# Mutations at the interface of a nanobody and a DUF503 protein

The target was a DUF503 domain-containing protein from a Poribacteria bacterium.

Target sequence: MVVGICTLYLVLPSGSSLKEKRQVVNSIRDRIKSRYNVSIAEVDNHNSIRQITIGIACVSNSLGHARKIMSNIIEFVGQNYIYETFDYEVEII

Starting nanobody, numbered sequentially: QVQLQESGGGLVQAGGSLRLSCAASGSIISSRNMTWYRQAPGKQREWVATMLKDGSLYYASSVEGRFTLSRDNAKNTVYLQMNSLKPEDTAVYYCNLARRGEGYWGQGTQVTVSS

Every structure and binding outcome described here was a computed prediction rather than a measurement.

## CDR1, CDR2 and their pairings with CDR3

The first step changed binder Tyr58 to Leu and Glu102 to Asp. Tyr58, in CDR2, lay against target Ser71, Ile74, Tyr88 and Val90, while Glu102, in CDR3, grazed target Gln51. The predicted effect on binding was unfavorable, and the starting design remained the incumbent. The variant could not be placed reliably. Leucine may have failed to span helix and strand as the ring had, although neither mutation was tested alone.

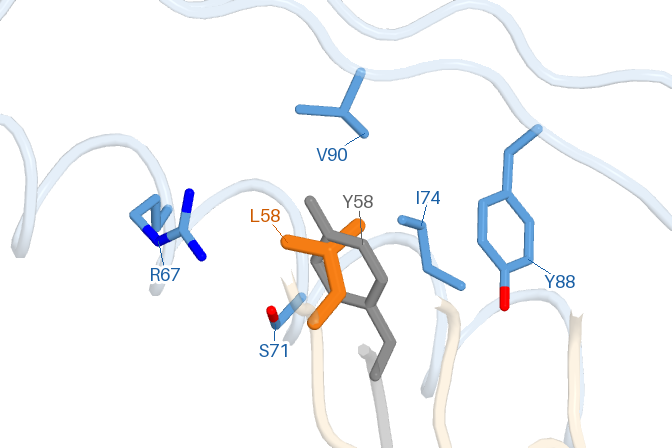
Binder Tyr58 (old side chain, gray) to Leu (new, orange), with target Arg67, Ser71, Ile74, Tyr88 and Val90 (blue). Only one of the repeated predictions is pictured each time, with dashes for its possible hydrogen bonds; the text follows the consensus of the predictions, so the two can differ.

The next step combined Tyr58 to Ala, removing the same ring, with Gly101 to Ile in CDR3, where the backbone hydrogen-bonded to target Asp87. The result was poorer predicted binding. No dependable pose emerged, and lost aromatic packing was again plausible but unproven as the cause.

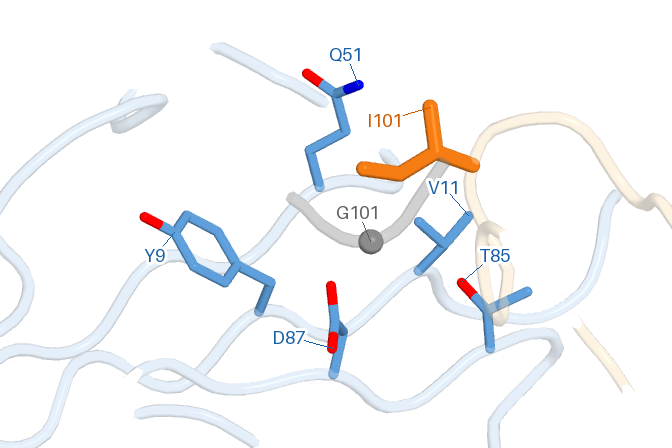
Gly101 to Ile, overlaid on the incumbent's pose, with target Tyr9, Val11, Gln51 and Asp87.

Binder Thr35, a CDR1 residue in marginal contact with target Phe86, was then changed to Asn. This rendered the modelled binder less sticky toward the target. Its position was uncertain, and the faint original contact did not explain the loss.

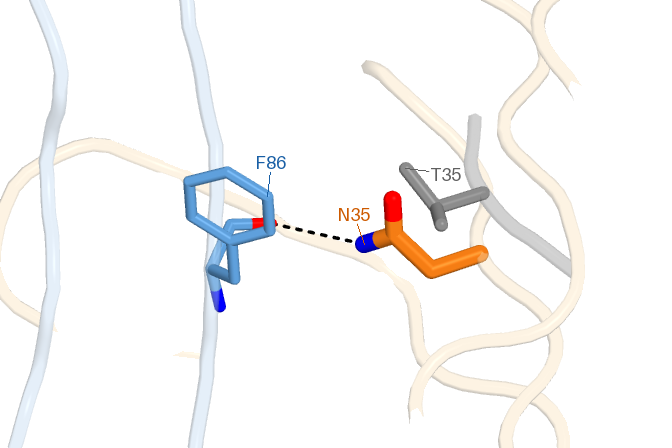
Thr35 to Asn, beside target Phe86.

Thr50 to Asp was paired with Gly101 to Ser. Thr50, in CDR2, both hydrogen-bonded to and rested against target Tyr88, while Gly101 made its backbone bond to target Asp87. With these mutations, the binder was expected to underperform the incumbent. Its contacts could not be established, but placing a carboxylate against an aromatic ring may have carried a desolvation cost.

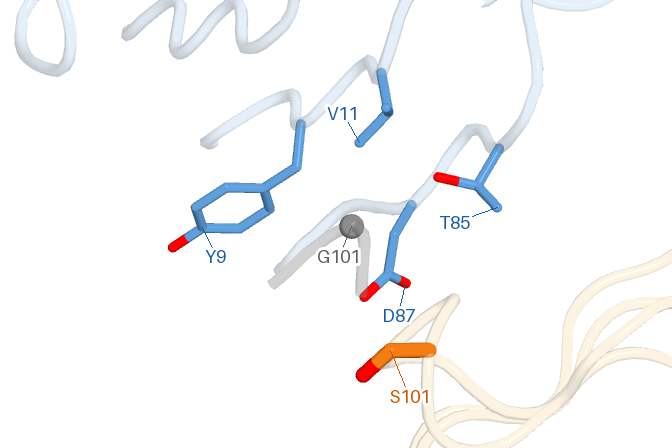
Gly101 to Ser, overlaid on the incumbent's pose, with target Tyr9, Val11, Thr85 and Asp87.

## CDR3 beside target Tyr9

The following step changed Arg99 to Lys and Arg100 to Glu in CDR3. Arg99 only brushed target Asp87, whereas Arg100 lay against target Tyr9, hydrogen-bonded to it, and bonded through its backbone to Asp87. The predicted effect was favorable for binding, and both mutations entered the incumbent.

Glu100 lost the hydrogen bond to Tyr9 but kept the packing and the backbone bond. Elsewhere, binder Lys53 gained a salt bridge with target Glu89, and binder Tyr58 a hydrogen bond to target Arg67. The benefit may therefore have come from a resettling of the wider interface, and it could not be assigned to either mutation.

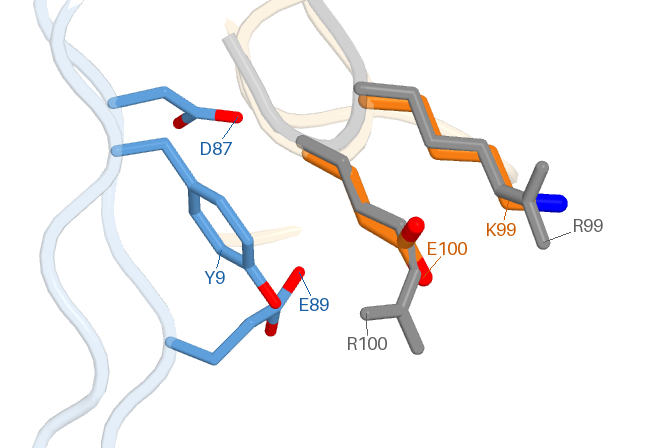
Arg100 to Glu and Arg99 to Lys, with target Tyr9, Asp87 and Glu89.

## CDR1 against the target strand

Binder Asn33 was next changed to Leu. This CDR1 residue sat against target Asp87 and hydrogen-bonded both to it and to the backbone of target Tyr88. The verdict was far poorer predicted binding, with no trustworthy pose. Leucine is close to asparagine in size, but its side chain cannot form hydrogen bonds, so it probably left these polar partners unsatisfied.

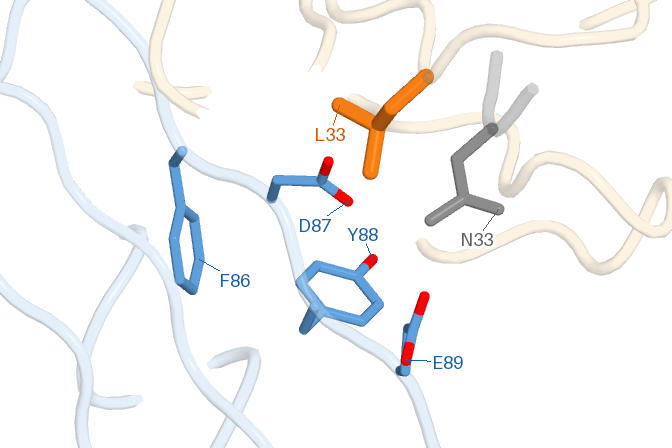
Asn33 to Leu, with target Phe86, Asp87, Tyr88 and Glu89.

Asn33 to Asp, altering the same amide, came together with Glu100 to Tyr, at the binder's contact with target Tyr9 and Asp87. The pair made the binder much less adherent in the prediction, and its placement was unresolved. Aspartate lacks the amide's hydrogen-bond donor and may have repelled Asp87, though the bulky tyrosine could also have contributed.

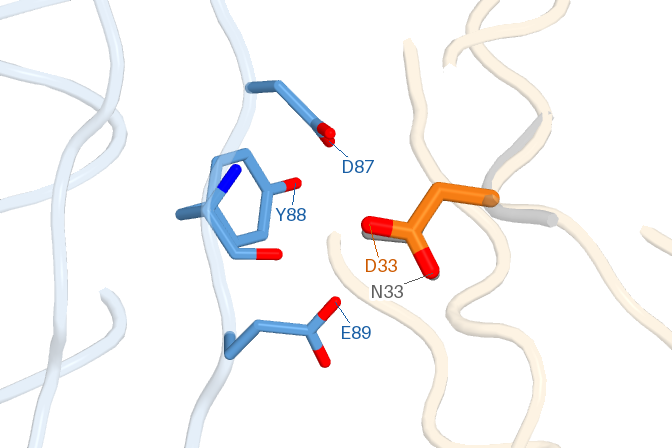
Asn33 to Asp, overlaid on the incumbent's pose, with target Asp87, Tyr88 and Glu89.

Asn33 to Ile then put a branched hydrocarbon in place of the amide that bonded to target Asp87 and Tyr88. A binder carrying it was expected to fall far short of the incumbent. No reliable complex was obtained, but all three replacements were consistent with a need for the amide's hydrogen bonds, and Asn33 stayed.

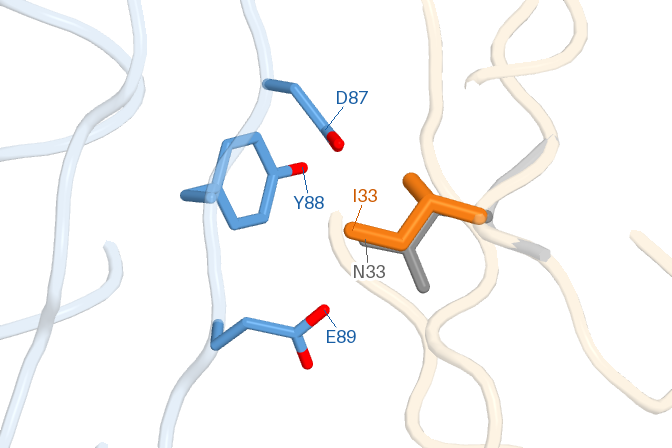
Asn33 to Ile, overlaid on the incumbent's pose, with target Asp87, Tyr88 and Glu89.

## CDR2 and CDR3 across helix and sheet

Binder Leu57, in CDR2, barely reached the target's helical residue Arg67 and was changed to Tyr. The computed effect was unfavorable for binding. The variant had no well-defined pose, and so peripheral a contact offered no clear explanation.

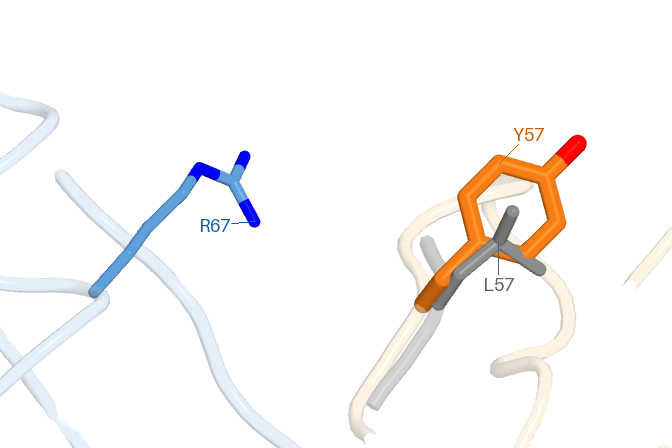
Leu57 to Tyr, near target Arg67.

Leu57 to Glu added a charge near the same target arginine, while the accompanying Glu100 to Gln removed one beside target Tyr9 and Asp87. The net outcome was weaker predicted binding. Without a credible pose, there was no evidence for a new salt bridge to Arg67, and either mutation could have been responsible.

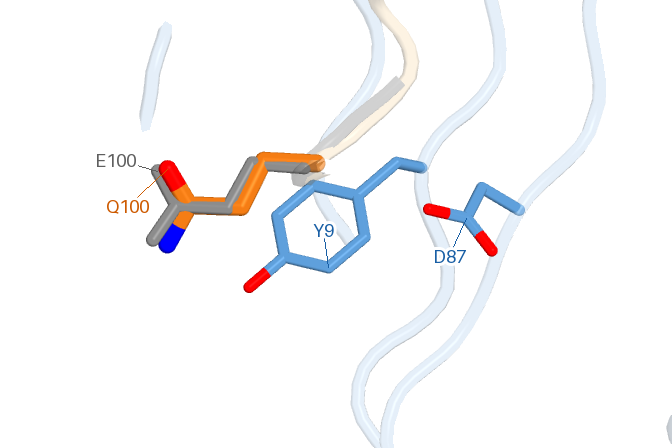
Glu100 to Gln, with target Tyr9 and Asp87.

Thr50 to Trp and Gly101 to Arg then enlarged two small binder residues that hydrogen-bonded to target Tyr88 and Asp87, respectively. Together they left the modelled binder far less sticky, with no settled orientation. Tryptophan may have crowded Tyr88, but its effect could not be separated from that of the arginine.

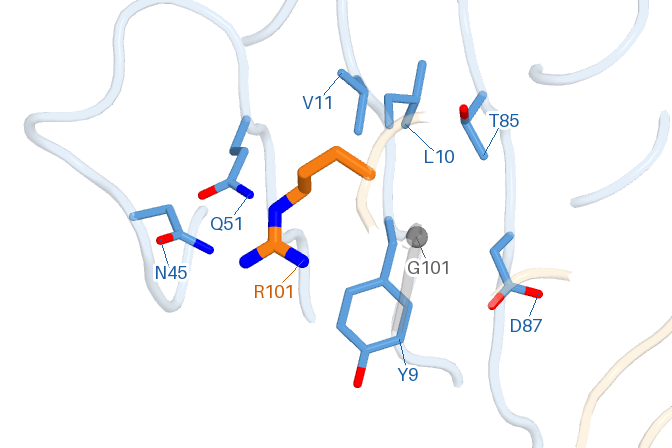
Gly101 to Arg, overlaid on the incumbent's pose, with target Tyr9, Val11, Asn45, Gln51 and Asp87.

Gly101 to Val was made alone, at the residue whose contact had been the backbone bond to target Asp87. With valine included, the binder was predicted to outbind the incumbent by a wide margin, and it became the new incumbent.

Val101 exchanged that bond for packing against target Val11 and Gln51, and binder Thr35 and Trp47 gained hydrogen bonds to target Tyr88. In the framework, Tyr37 and Arg45 lost bonds to the backbones of target Phe86 and Glu84, and Gln44 lost contact with target Ile82. Binder Glu100 also came close to the like-charged target Glu89. The added nonpolar packing and closer engagement of Tyr88 apparently outweighed these costs.

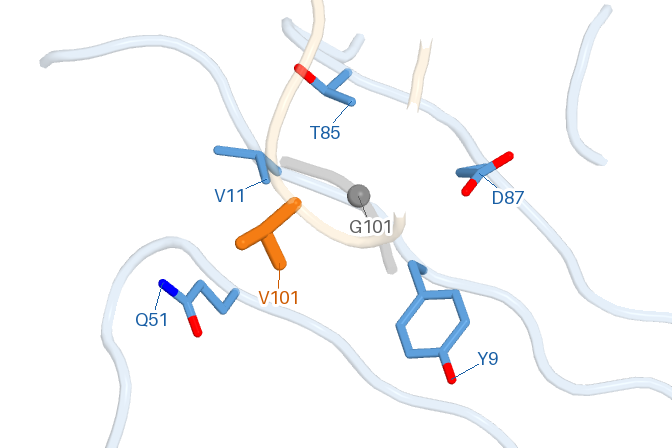
Gly101 to Val, with target Tyr9, Val11, Gln51, Thr85 and Asp87.

The next step joined Leu52 to Glu in CDR2 with Gly103 to His in CDR3. Leu52 rested on target Tyr88 and Val90, and Gly103 skimmed target Thr85. The result was much poorer predicted binding, without a dependable pose. A charge on that hydrophobic patch was a likely liability, although histidine might also have distorted the loop.

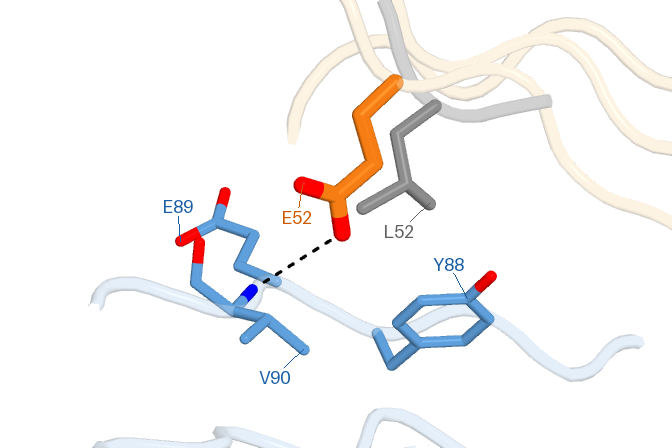
Leu52 to Glu, with target Tyr88, Glu89 and Val90.

## CDR3 over the target sheet

Binder Val101, in contact with target Val11 and Gln51, was changed to Ile. This rendered the binder far less sticky in the model, and valine was retained. The variant could not be positioned with confidence. The extra methylene may have fitted poorly on a rigid, β-branched side chain, but the contacts did not establish why the loss was so large.

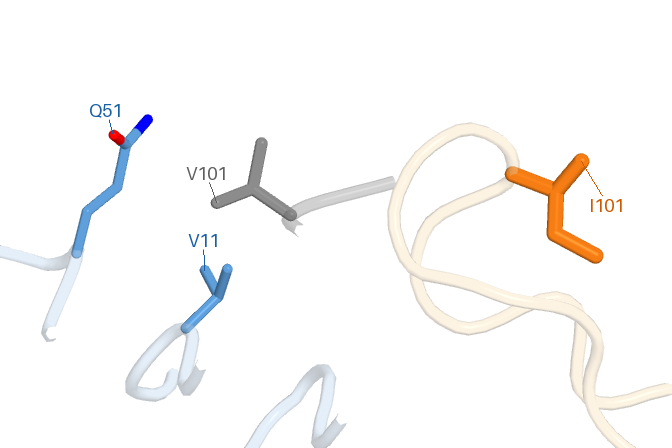
Val101 to Ile, overlaid on the incumbent's pose, with target Val11 and Gln51.

Lys99 to Tyr was then combined with Val101 to Phe. Lys99 scarcely touched target Asp87, while Val101 still lay against target Val11 and Gln51. With both included, the binder was expected to outbind the incumbent, and both were carried forward.

Tyr99 remained at the margin of Asp87, whereas Phe101 spread across target Tyr9, Leu10, Val11, Asn45 and Gln51. This broader packing was the likelier source of the gain, though it was not isolated. The contrast with isoleucine suggested that shape mattered more than bulk, with a flat ring suiting this surface.

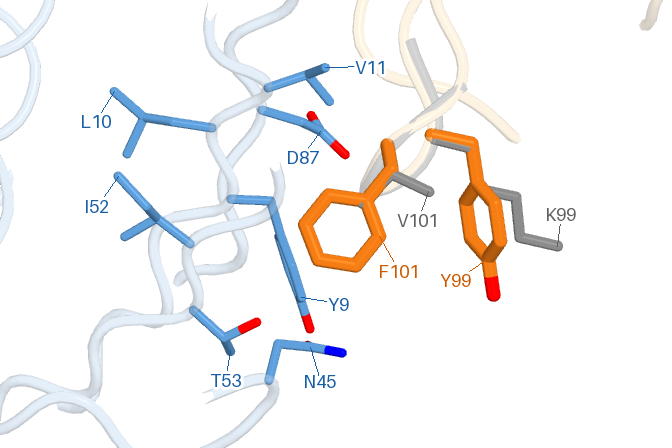
Val101 to Phe and Lys99 to Tyr, with target Tyr9, Leu10, Val11, Asn45 and Asp87.

Glu100 to Ala shortened a binder residue that lay against target Tyr9, bonded through its backbone to target Asp87 and sat near the negative charge of target Glu89. The predicted effect was strongly unfavorable for binding. Ala100 kept the Tyr9 and Asp87 contacts and removed the like-charge pairing, but binder Trp47 lost its packing against target Phe86. Glutamate may have helped to set the overall pose, since the local contacts did not explain the loss.

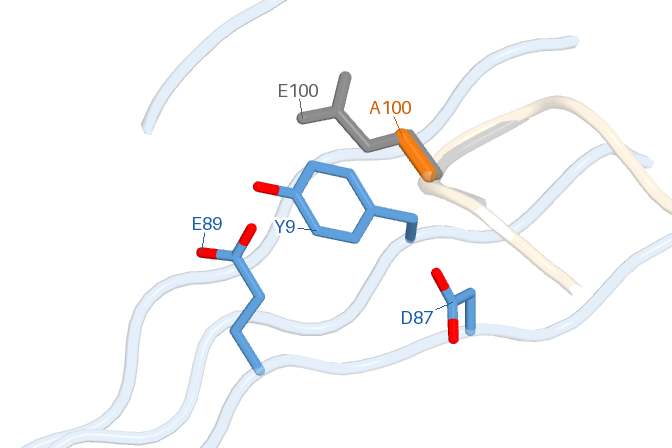
Glu100 to Ala, with target Tyr9, Asp87 and Glu89.

## The interface as a whole

The best design differed from the start by Arg99 to Tyr, Arg100 to Glu and Gly101 to Phe. Its interface was modelled with confidence, and its predicted binding was far better than that of the starting nanobody.

Final sequence: QVQLQESGGGLVQAGGSLRLSCAASGSIISSRNMTWYRQAPGKQREWVATMLKDGSLYYASSVEGRFTLSRDNAKNTVYLQMNSLKPEDTAVYYCNLAYEFEGYWGQGTQVTVSS

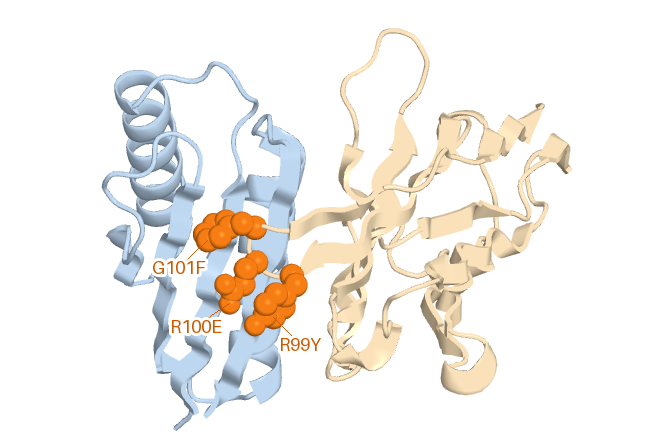
The whole final complex, with the target pale blue, the binder pale orange and the side chains that differ from the start as orange spheres.

The predictions favored a binder that held the target strand around Asp87 and Tyr88 with an amide at position 33, small hydroxyl side chains at 35 and 50, and hydrophobic packing from Trp47, Leu52 and Ala98. Along the target helix, the best design used aromatic contacts from Trp47 and Tyr58, hydrogen bonds from Ser61 to target Glu75, and a salt bridge from Glu64 to target Lys68. In CDR3, the predictions favored glutamate at 100 and a suitably shaped nonpolar residue at 101, either valine or, alongside Tyr99, phenylalanine.

They argued against aliphatic replacements for Asn33, and against Asn35, Tyr57, Ala100 and Ile101 in the binder. On the weaker evidence of paired mutations, they also disfavored acidic residues at 33, 50, 52 and 57, a bulky residue at 50, and removal of the ring at 58.